# A nanobody against a Bermanella Hpt domain

One histidine defines an Hpt domain: it accepts and passes on a phosphoryl group in signalling relays. The target here was an Hpt domain protein from Bermanella, possibly just one domain of it, and the binder was a nanobody. All structures and binding effects below were predicted by computer, and none should be taken as an experimental finding.

Target sequence: MSSIDQHQMSELKEIMEDDFQDLIDTYLRDTERKLSDIQQALDAGDSQKVGELAHSLKGASANICALPLSELCATLERQGKSNDLQSSPQILQSIQTEYQSVKTALNQL

Starting nanobody: QVQLQESGGGLVQPGGSLRLSCAASGTDFSRHFMGWYRQAPGKERELVASIIGRRRINYAESVEGRFTISRDNVKNTLYLQMNSLKPEDTAMYYCRDEFYDSWGQGTQVTVSS

This is the structural model for those sequences.
Amino acid sequence: MSSIDQHQMSELKEIMEDDFQDLIDTYLRDTERKLSDIQQALDAGDSQKVGELAHSLKGASANICALPLSELCATLERQGKSNDLQSSPQILQSIQTEYQSVKTALNQL
Amino acid sequence: QVQLQESGGGLVQPGGSLRLSCAASGTDFSRHFMGWYRQAPGKERELVASIIGRRRINYAESVEGRFTISRDNVKNTLYLQMNSLKPEDTAMYYCRDEFYDSWGQGTQVTVSS
Repeated sequence: MSSIDQHQMSELKEIMEDDFQDLIDTYLRDTERKLSDIQQALDAGDSQKVGELAHSLKGASANICALPLSELCATLERQGKSNDLQSSPQILQSIQTEYQSVKTALNQL
Repeated sequence: QVQLQESGGGLVQPGGSLRLSCAASGTDFSRHFMGWYRQAPGKERELVASIIGRRRINYAESVEGRFTISRDNVKNTLYLQMNSLKPEDTAMYYCRDEFYDSWGQGTQVTVSS
């Protein structure tokens, strides 16, 4: 599965018209802040905050057609809601790696 | 983070009108991916209206023709104009940033004679 669904992205671009680039720029900027916030919440053992931030990133990633990233965020969200952060550092690392692939794909549009 | 604050609810007679407002801060996405939801006592929260970009506006069948969603990009505010209100429209109304799945605190609308 590619990092970005090209067909859905083409449809999104058509729907957003002149707002498309602003959507992408804002997603990238906000996601980098949110990944830092997730790391801080994880370091603090704040499972509720991890779940809340992961939920937000899951939704945003699905909306820009980054389904693999969204699925990783769903896993982290589930771990936060379960108050079970044992595997969360590994999932966050996978999220960061997948985000770099998403970022590269979005910058090539 | 996105912060959403609803206002404009209240008590109104059947057939009356209200205009709900949702002030958004923290991201420009709130002007592009927004929705209104409502929750009546004992029921699940349901979509009332949504707006994505300029063209994609959807309404629940129960409110179509009576409610209008709109936004003001300068004020970063989402609106729901509610006309021809019925007792079954009584609910807590929430705005939602669909992109980040963030919710406001809600504003109560009560339609009663």

Numbering runs sequentially along each chain and follows no antibody convention. Mutations were always in the binder, and each variant was compared with the baseline, the best design up to that point. The starting nanobody could not be placed reliably on the target, so its residues had no known contacts.

## The CDR1 and CDR3 side of the binder

F33→E replaced an aromatic ring in CDR1 with a carboxylate. The mutation was expected to lower affinity for the target. No reliable pose emerged, so there were no contacts to explain the result.

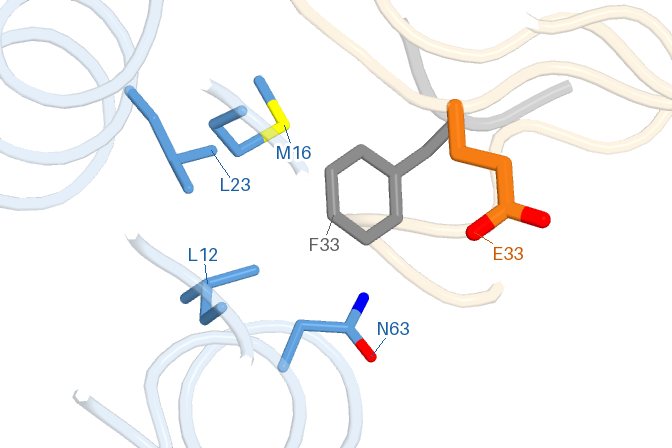
F33→E near target L12, M16, L23 and N63, with the old side chain gray, the new one orange and target residues blue. Each close-up shows one of several predicted models, with close polar atoms joined by dashes; the description keeps to bonds found in a majority of the models.

F99→M exchanged a ring in CDR3 for a flexible, still hydrophobic chain. In silico, affinity declined relative to the baseline. The placement stayed uncertain, though the result hinted that hydrophobicity alone was not enough here.

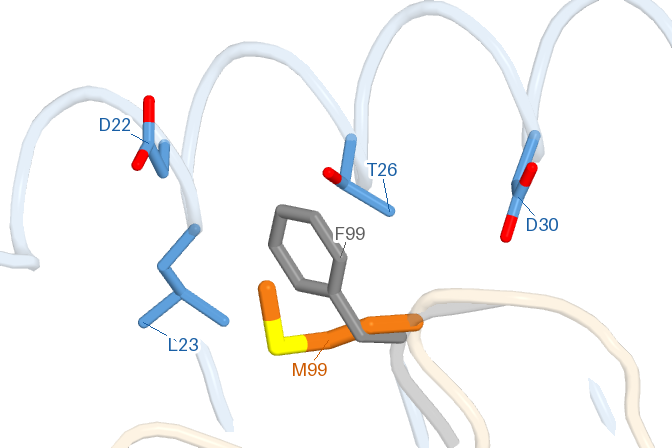
F99→M with target D22, L23, T26 and D30, the old binder overlaid on the new pose.

The next variant combined F29→Q and F33→N in CDR1 with R55→K in CDR2, turning two rings into amides while keeping a positive charge. With these adopted, the target was predicted to be held more weakly. The complex remained ill defined, and no one mutation could be blamed.

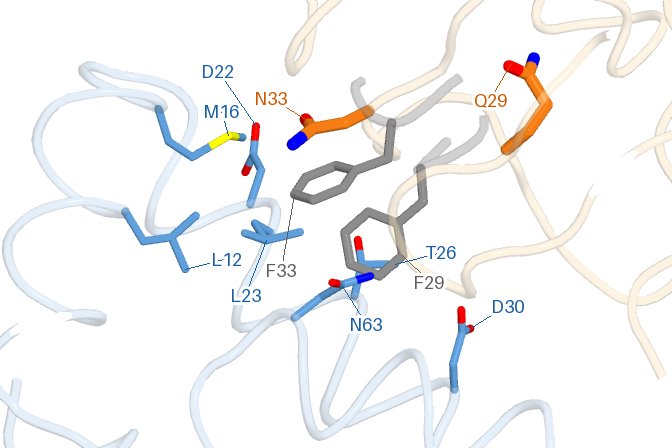
F33→N and F29→Q with target L12, M16, D22, L23, T26, D30 and N63.

D101→I put a branched hydrocarbon in place of an acid in CDR3. For this variant, the modelled interface bound worse. The added nonpolar surface brought no dependable pose.

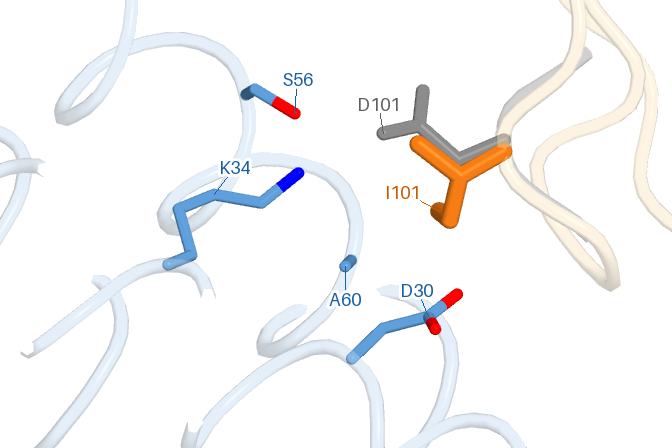
D101→I with target D30, K34, S56 and A60, the old binder overlaid on the new pose.

F33→N was then tested alone. Relative to the baseline, it was predicted to bind worse, again without a settled pose. Since both an acid and a neutral amide had fared poorly, the loss of the ring seemed a likelier cause than charge.

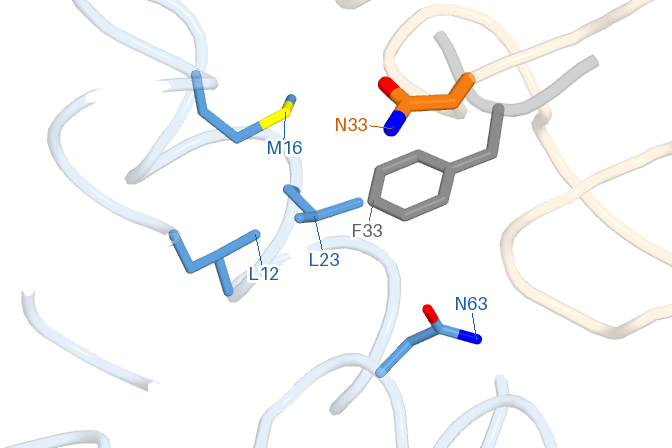
F33→N with target L12, M16, L23 and N63.

## The CDR2 and CDR3 loops

R54→T and R55→S removed two positive charges from CDR2, while Y100→I removed a phenol from CDR3. Together they were expected to lower affinity. The binder still had no clear placement, and the effects could not be separated.

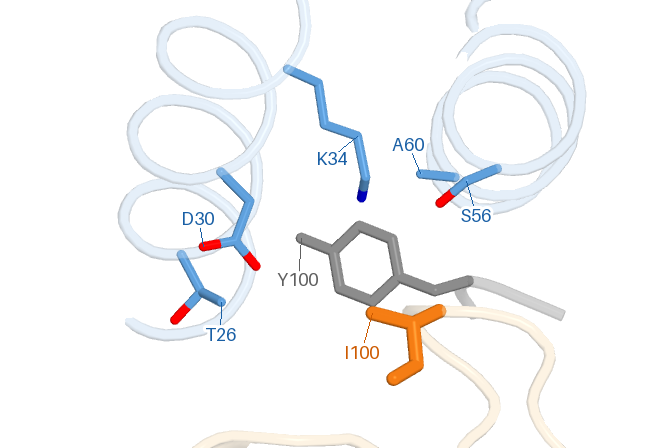
Y100→I with target T26, D30, K34, S56 and A60.

Y100→N kept the ability to hydrogen bond but gave up the tyrosine's ring and reach. Computed affinity fell below that of the baseline. The pose was unresolved, so the need for a larger side chain was only a guess.

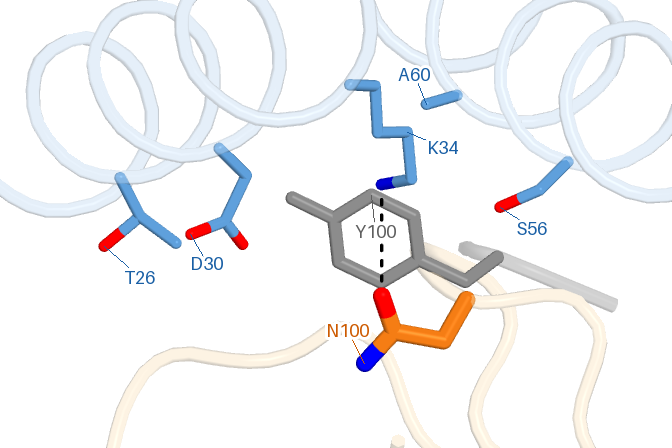
Y100→N with target T26, D30, K34, S56 and A60.

F99→L offered a branched aliphatic chain in place of the flat ring. If it were adopted, the predicted hold on the target would be weaker. No trustworthy contacts appeared, but leucine had now echoed methionine.

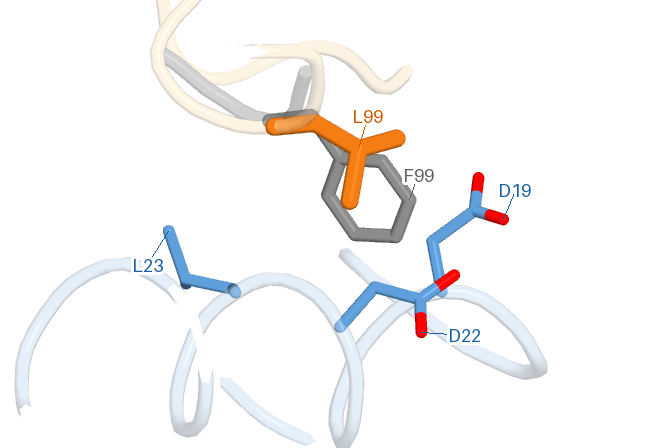
F99→L with target D19, D22 and L23, the old binder overlaid on the new pose.

F99→Y kept the ring and added a hydroxyl. This interface was predicted to bind worse, and its geometry remained uncertain. Taken together, the substitutions suggested that position 99 preferred phenylalanine's particular shape and nonpolar tip.

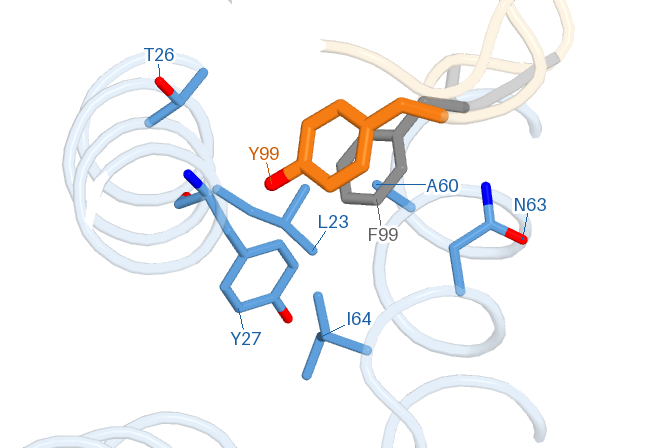
F99→Y with target L23, T26, Y27, A60, N63 and I64.

G53→R placed a long, charged side chain where CDR2 had none. Compared with the baseline, predicted binding was poorer. Glycine permits backbone shapes that other residues resist, but without a reliable pose the cause stayed open.

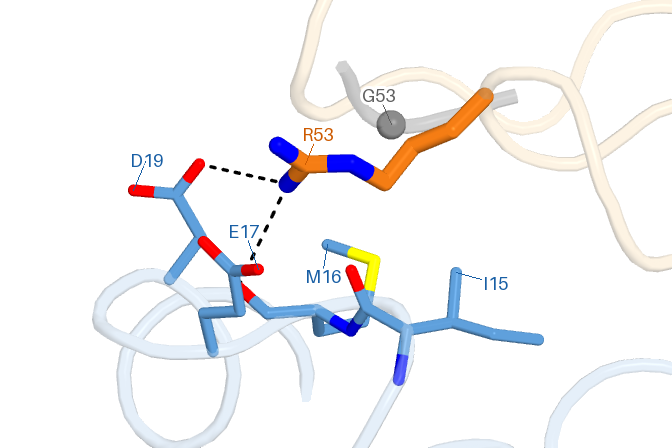
G53→R with target I15, M16, E17 and D19.

## Around the target's M16, L23 and H55

H32→W enlarged a CDR1 ring whose contacts were likewise unknown. The mutation was expected to raise affinity for the target, and it became the baseline. The nanobody now took a defined pose, with W32 lying against target M16, D19, D22, L23 and T26. The broad indole probably anchored it by covering the nonpolar methionine and leucine more fully than histidine could.

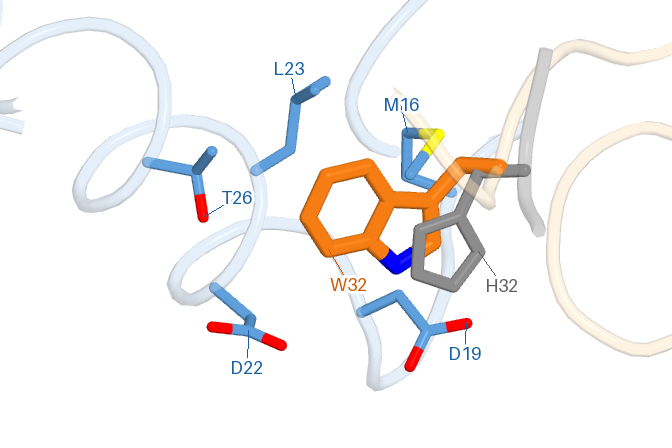
H32→W with target M16, D19, D22, L23 and T26.

D101→T was made on this tryptophan-bearing baseline. The CDR3 aspartate had rested against target H55 and hydrogen bonded to it through backbone. In silico, affinity declined, and the aspartate was kept. Threonine only grazed H55, and a hydrogen bond from binder T27 to target R33 also disappeared. Threonine and the earlier isoleucine are both uncharged and branch close to the backbone, either of which might have disturbed this end of the loop.

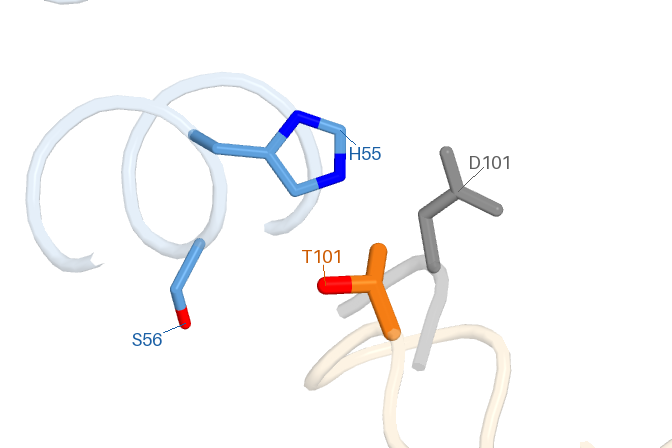
D101→T with target H55 and S56.

R54→P altered a CDR2 arginine that had packed against target D19 and formed a salt bridge with it. With proline adopted, the target was predicted to be held far more tightly, and this variant became the baseline. P54 lay against target M16 and E17, while binder W32 gained a hydrogen bond to D19.

Proline may have stiffened the loop and supplied a compact nonpolar surface for M16, while the arginine's departure freed D19 for the indole NH. An exposed salt bridge is often worth little, because water competes for both charges. The bond from binder T27 to target R33 was lost here too, which suggested that it was dispensable.

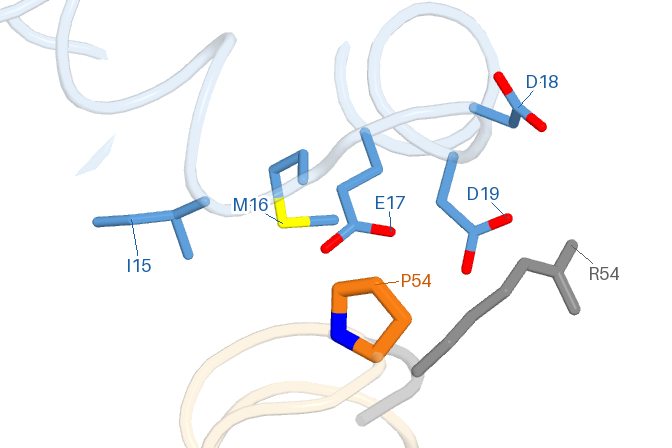
R54→P with target I15, M16, E17, D18 and D19.

F33→L revisited a CDR1 ring that could now be seen packing against target M16 and L23. The modelled interface bound worse, so phenylalanine stayed. Leucine merely brushed target M16 and N63, and the bond from W32 to D19 was lost, although binder D28 gained a salt bridge to target R33. Glutamate, asparagine and leucine had all fallen short, probably because the full ring was needed to cover the hydrophobic patch and support the neighbouring W32.

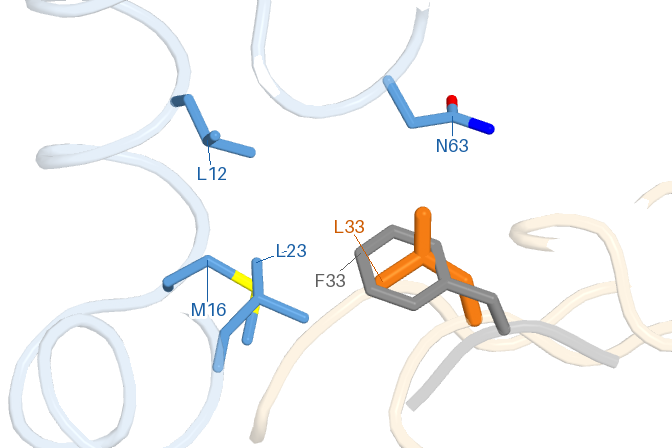
F33→L with target L12, M16, L23 and N63.

## Around the target's D30, N63 and E17

The next variant combined F29→Y, N58→K and E98→D. In CDR1, F29 had packed against target L23 and T26. In CDR2, N58 had no steady contact, and in CDR3, E98 had a backbone hydrogen bond to target N63. Relative to the baseline, the trio was predicted to bind better, and all three were carried forward.

Y29 kept the old packing, reached target Y27 and D30, and hydrogen bonded to D30. K58 found no steady partner, and D98 preserved the bond to N63. Nearby, binder D28 settled against target T26, P54 shifted from target E17 to D19, and Y100 gained a backbone hydrogen bond to target H55, while F99 lost touch with target Y27. The new hydroxyl was a plausible contributor, since it added a polar contact without sacrificing the ring, but no variant isolated it.

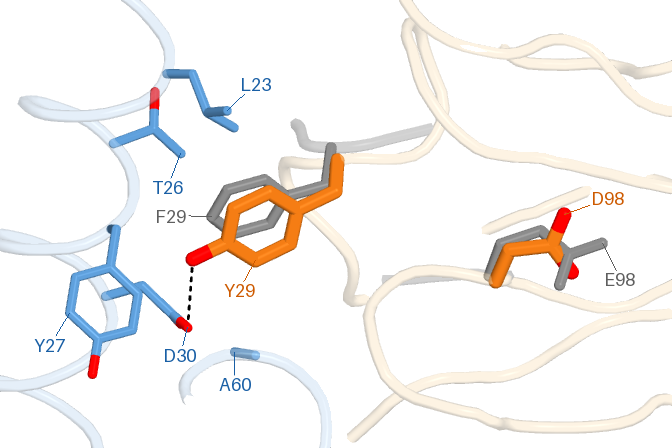
F29→Y and E98→D with target L23, T26, Y27, D30 and A60.

R55→N, D98→K and F99→K were then made together. Binder R55 had formed a salt bridge with target E17, and D98 had a backbone hydrogen bond to N63. F99 had packed against target L23, A60 and N63, with backbone hydrogen bonds to A60 and N63. The combination was expected to lower affinity greatly and was not kept. The defined pose vanished altogether. A charged lysine in the ring's largely nonpolar seat was a likely cause, though the charge reversal at 98 or the CDR2 mutation could also have mattered.

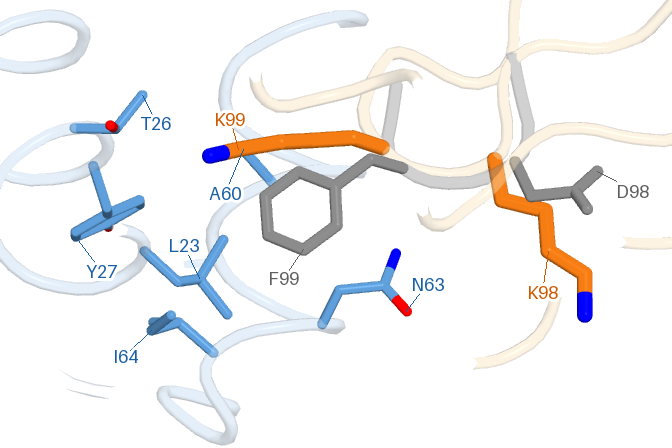
F99→K and D98→K with target L23, T26, Y27, A60, N63 and I64, the variant overlaid on the earlier design's pose.

R55→N alone tested the CDR2 arginine that paired with target E17. In silico, affinity was about on par with the baseline, which stayed unchanged. Asparagine hydrogen bonded to E17, while binder Y100 lost its backbone bond to target H55. A neutral polar partner apparently sufficed for this glutamate in a target loop. That pointed to the CDR3 lysines, singly or together, as the main trouble in the preceding variant.

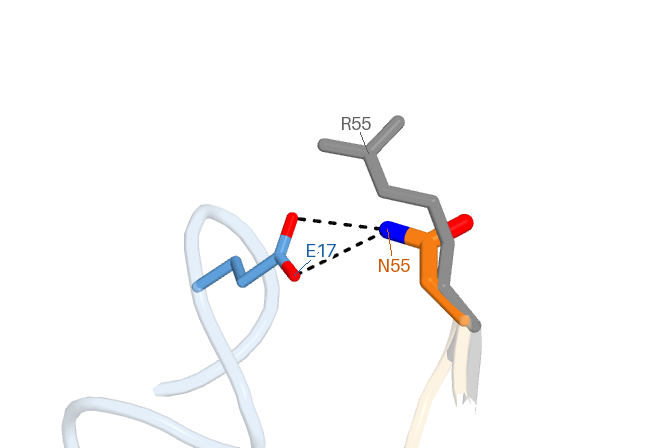
R55→N with target E17.

## The whole interface

The best design carried F29→Y, H32→W, R54→P, N58→K and E98→D. It had a confidently modelled interface and was predicted to bind far better than the starting nanobody.

Best design: QVQLQESGGGLVQPGGSLRLSCAASGTDYSRWFMGWYRQAPGKERELVASIIGPRRIKYAESVEGRFTISRDNVKNTLYLQMNSLKPEDTAMYYCRDDFYDSWGQGTQVTVSS

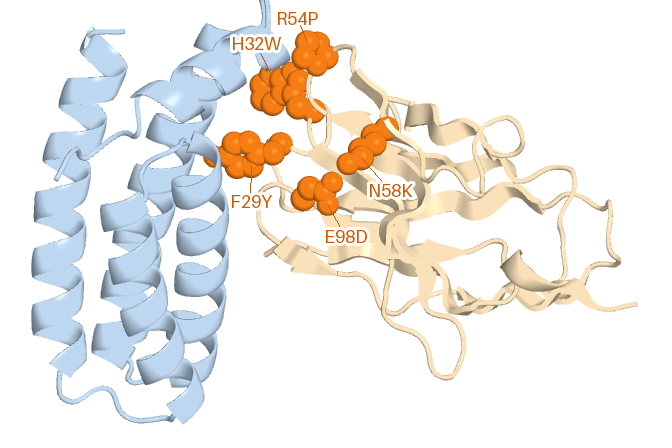
The final complex, with the target pale blue, the binder pale orange and side chains that differ from the start as orange spheres.

## What this target wants from a binder

The predictions favored aromatic cover for the mostly helical surface around target M16 and L23. Binder W32 and F33 covered both residues, while F99 packed against L23, A60 and N63. Tryptophan outdid histidine at 32, and every replacement tried at 33 or 99 fared worse, although most were judged without a reliable pose. In CDR2, compact proline at 54 was strongly preferred to arginine, and I52 and R56 packed against target I15.

The polar rim suited rings that could also hydrogen bond. Binder W32 bonded to target D19, Y29 to D30, and Y100 to D30 and K34, though the benefit of Y29 was seen only in combination. CDR3 also made backbone hydrogen bonds with target H55, A60 and N63, and aspartate was the favored residue at 101.

Salt bridges were a less dependable guide. Binder R31 paired with target D22 but was never varied, position 55 accepted arginine or asparagine opposite E17, and the bridge from 54 was given up with a large predicted gain. Binder D28 sat near the like charge of target D30, an untested possible weakness. Overall, the predictions favored keeping G53 and the aromatic cluster, and avoiding smaller or polar residues at 33 and 99, asparagine at 100, and paired lysines at 98 and 99.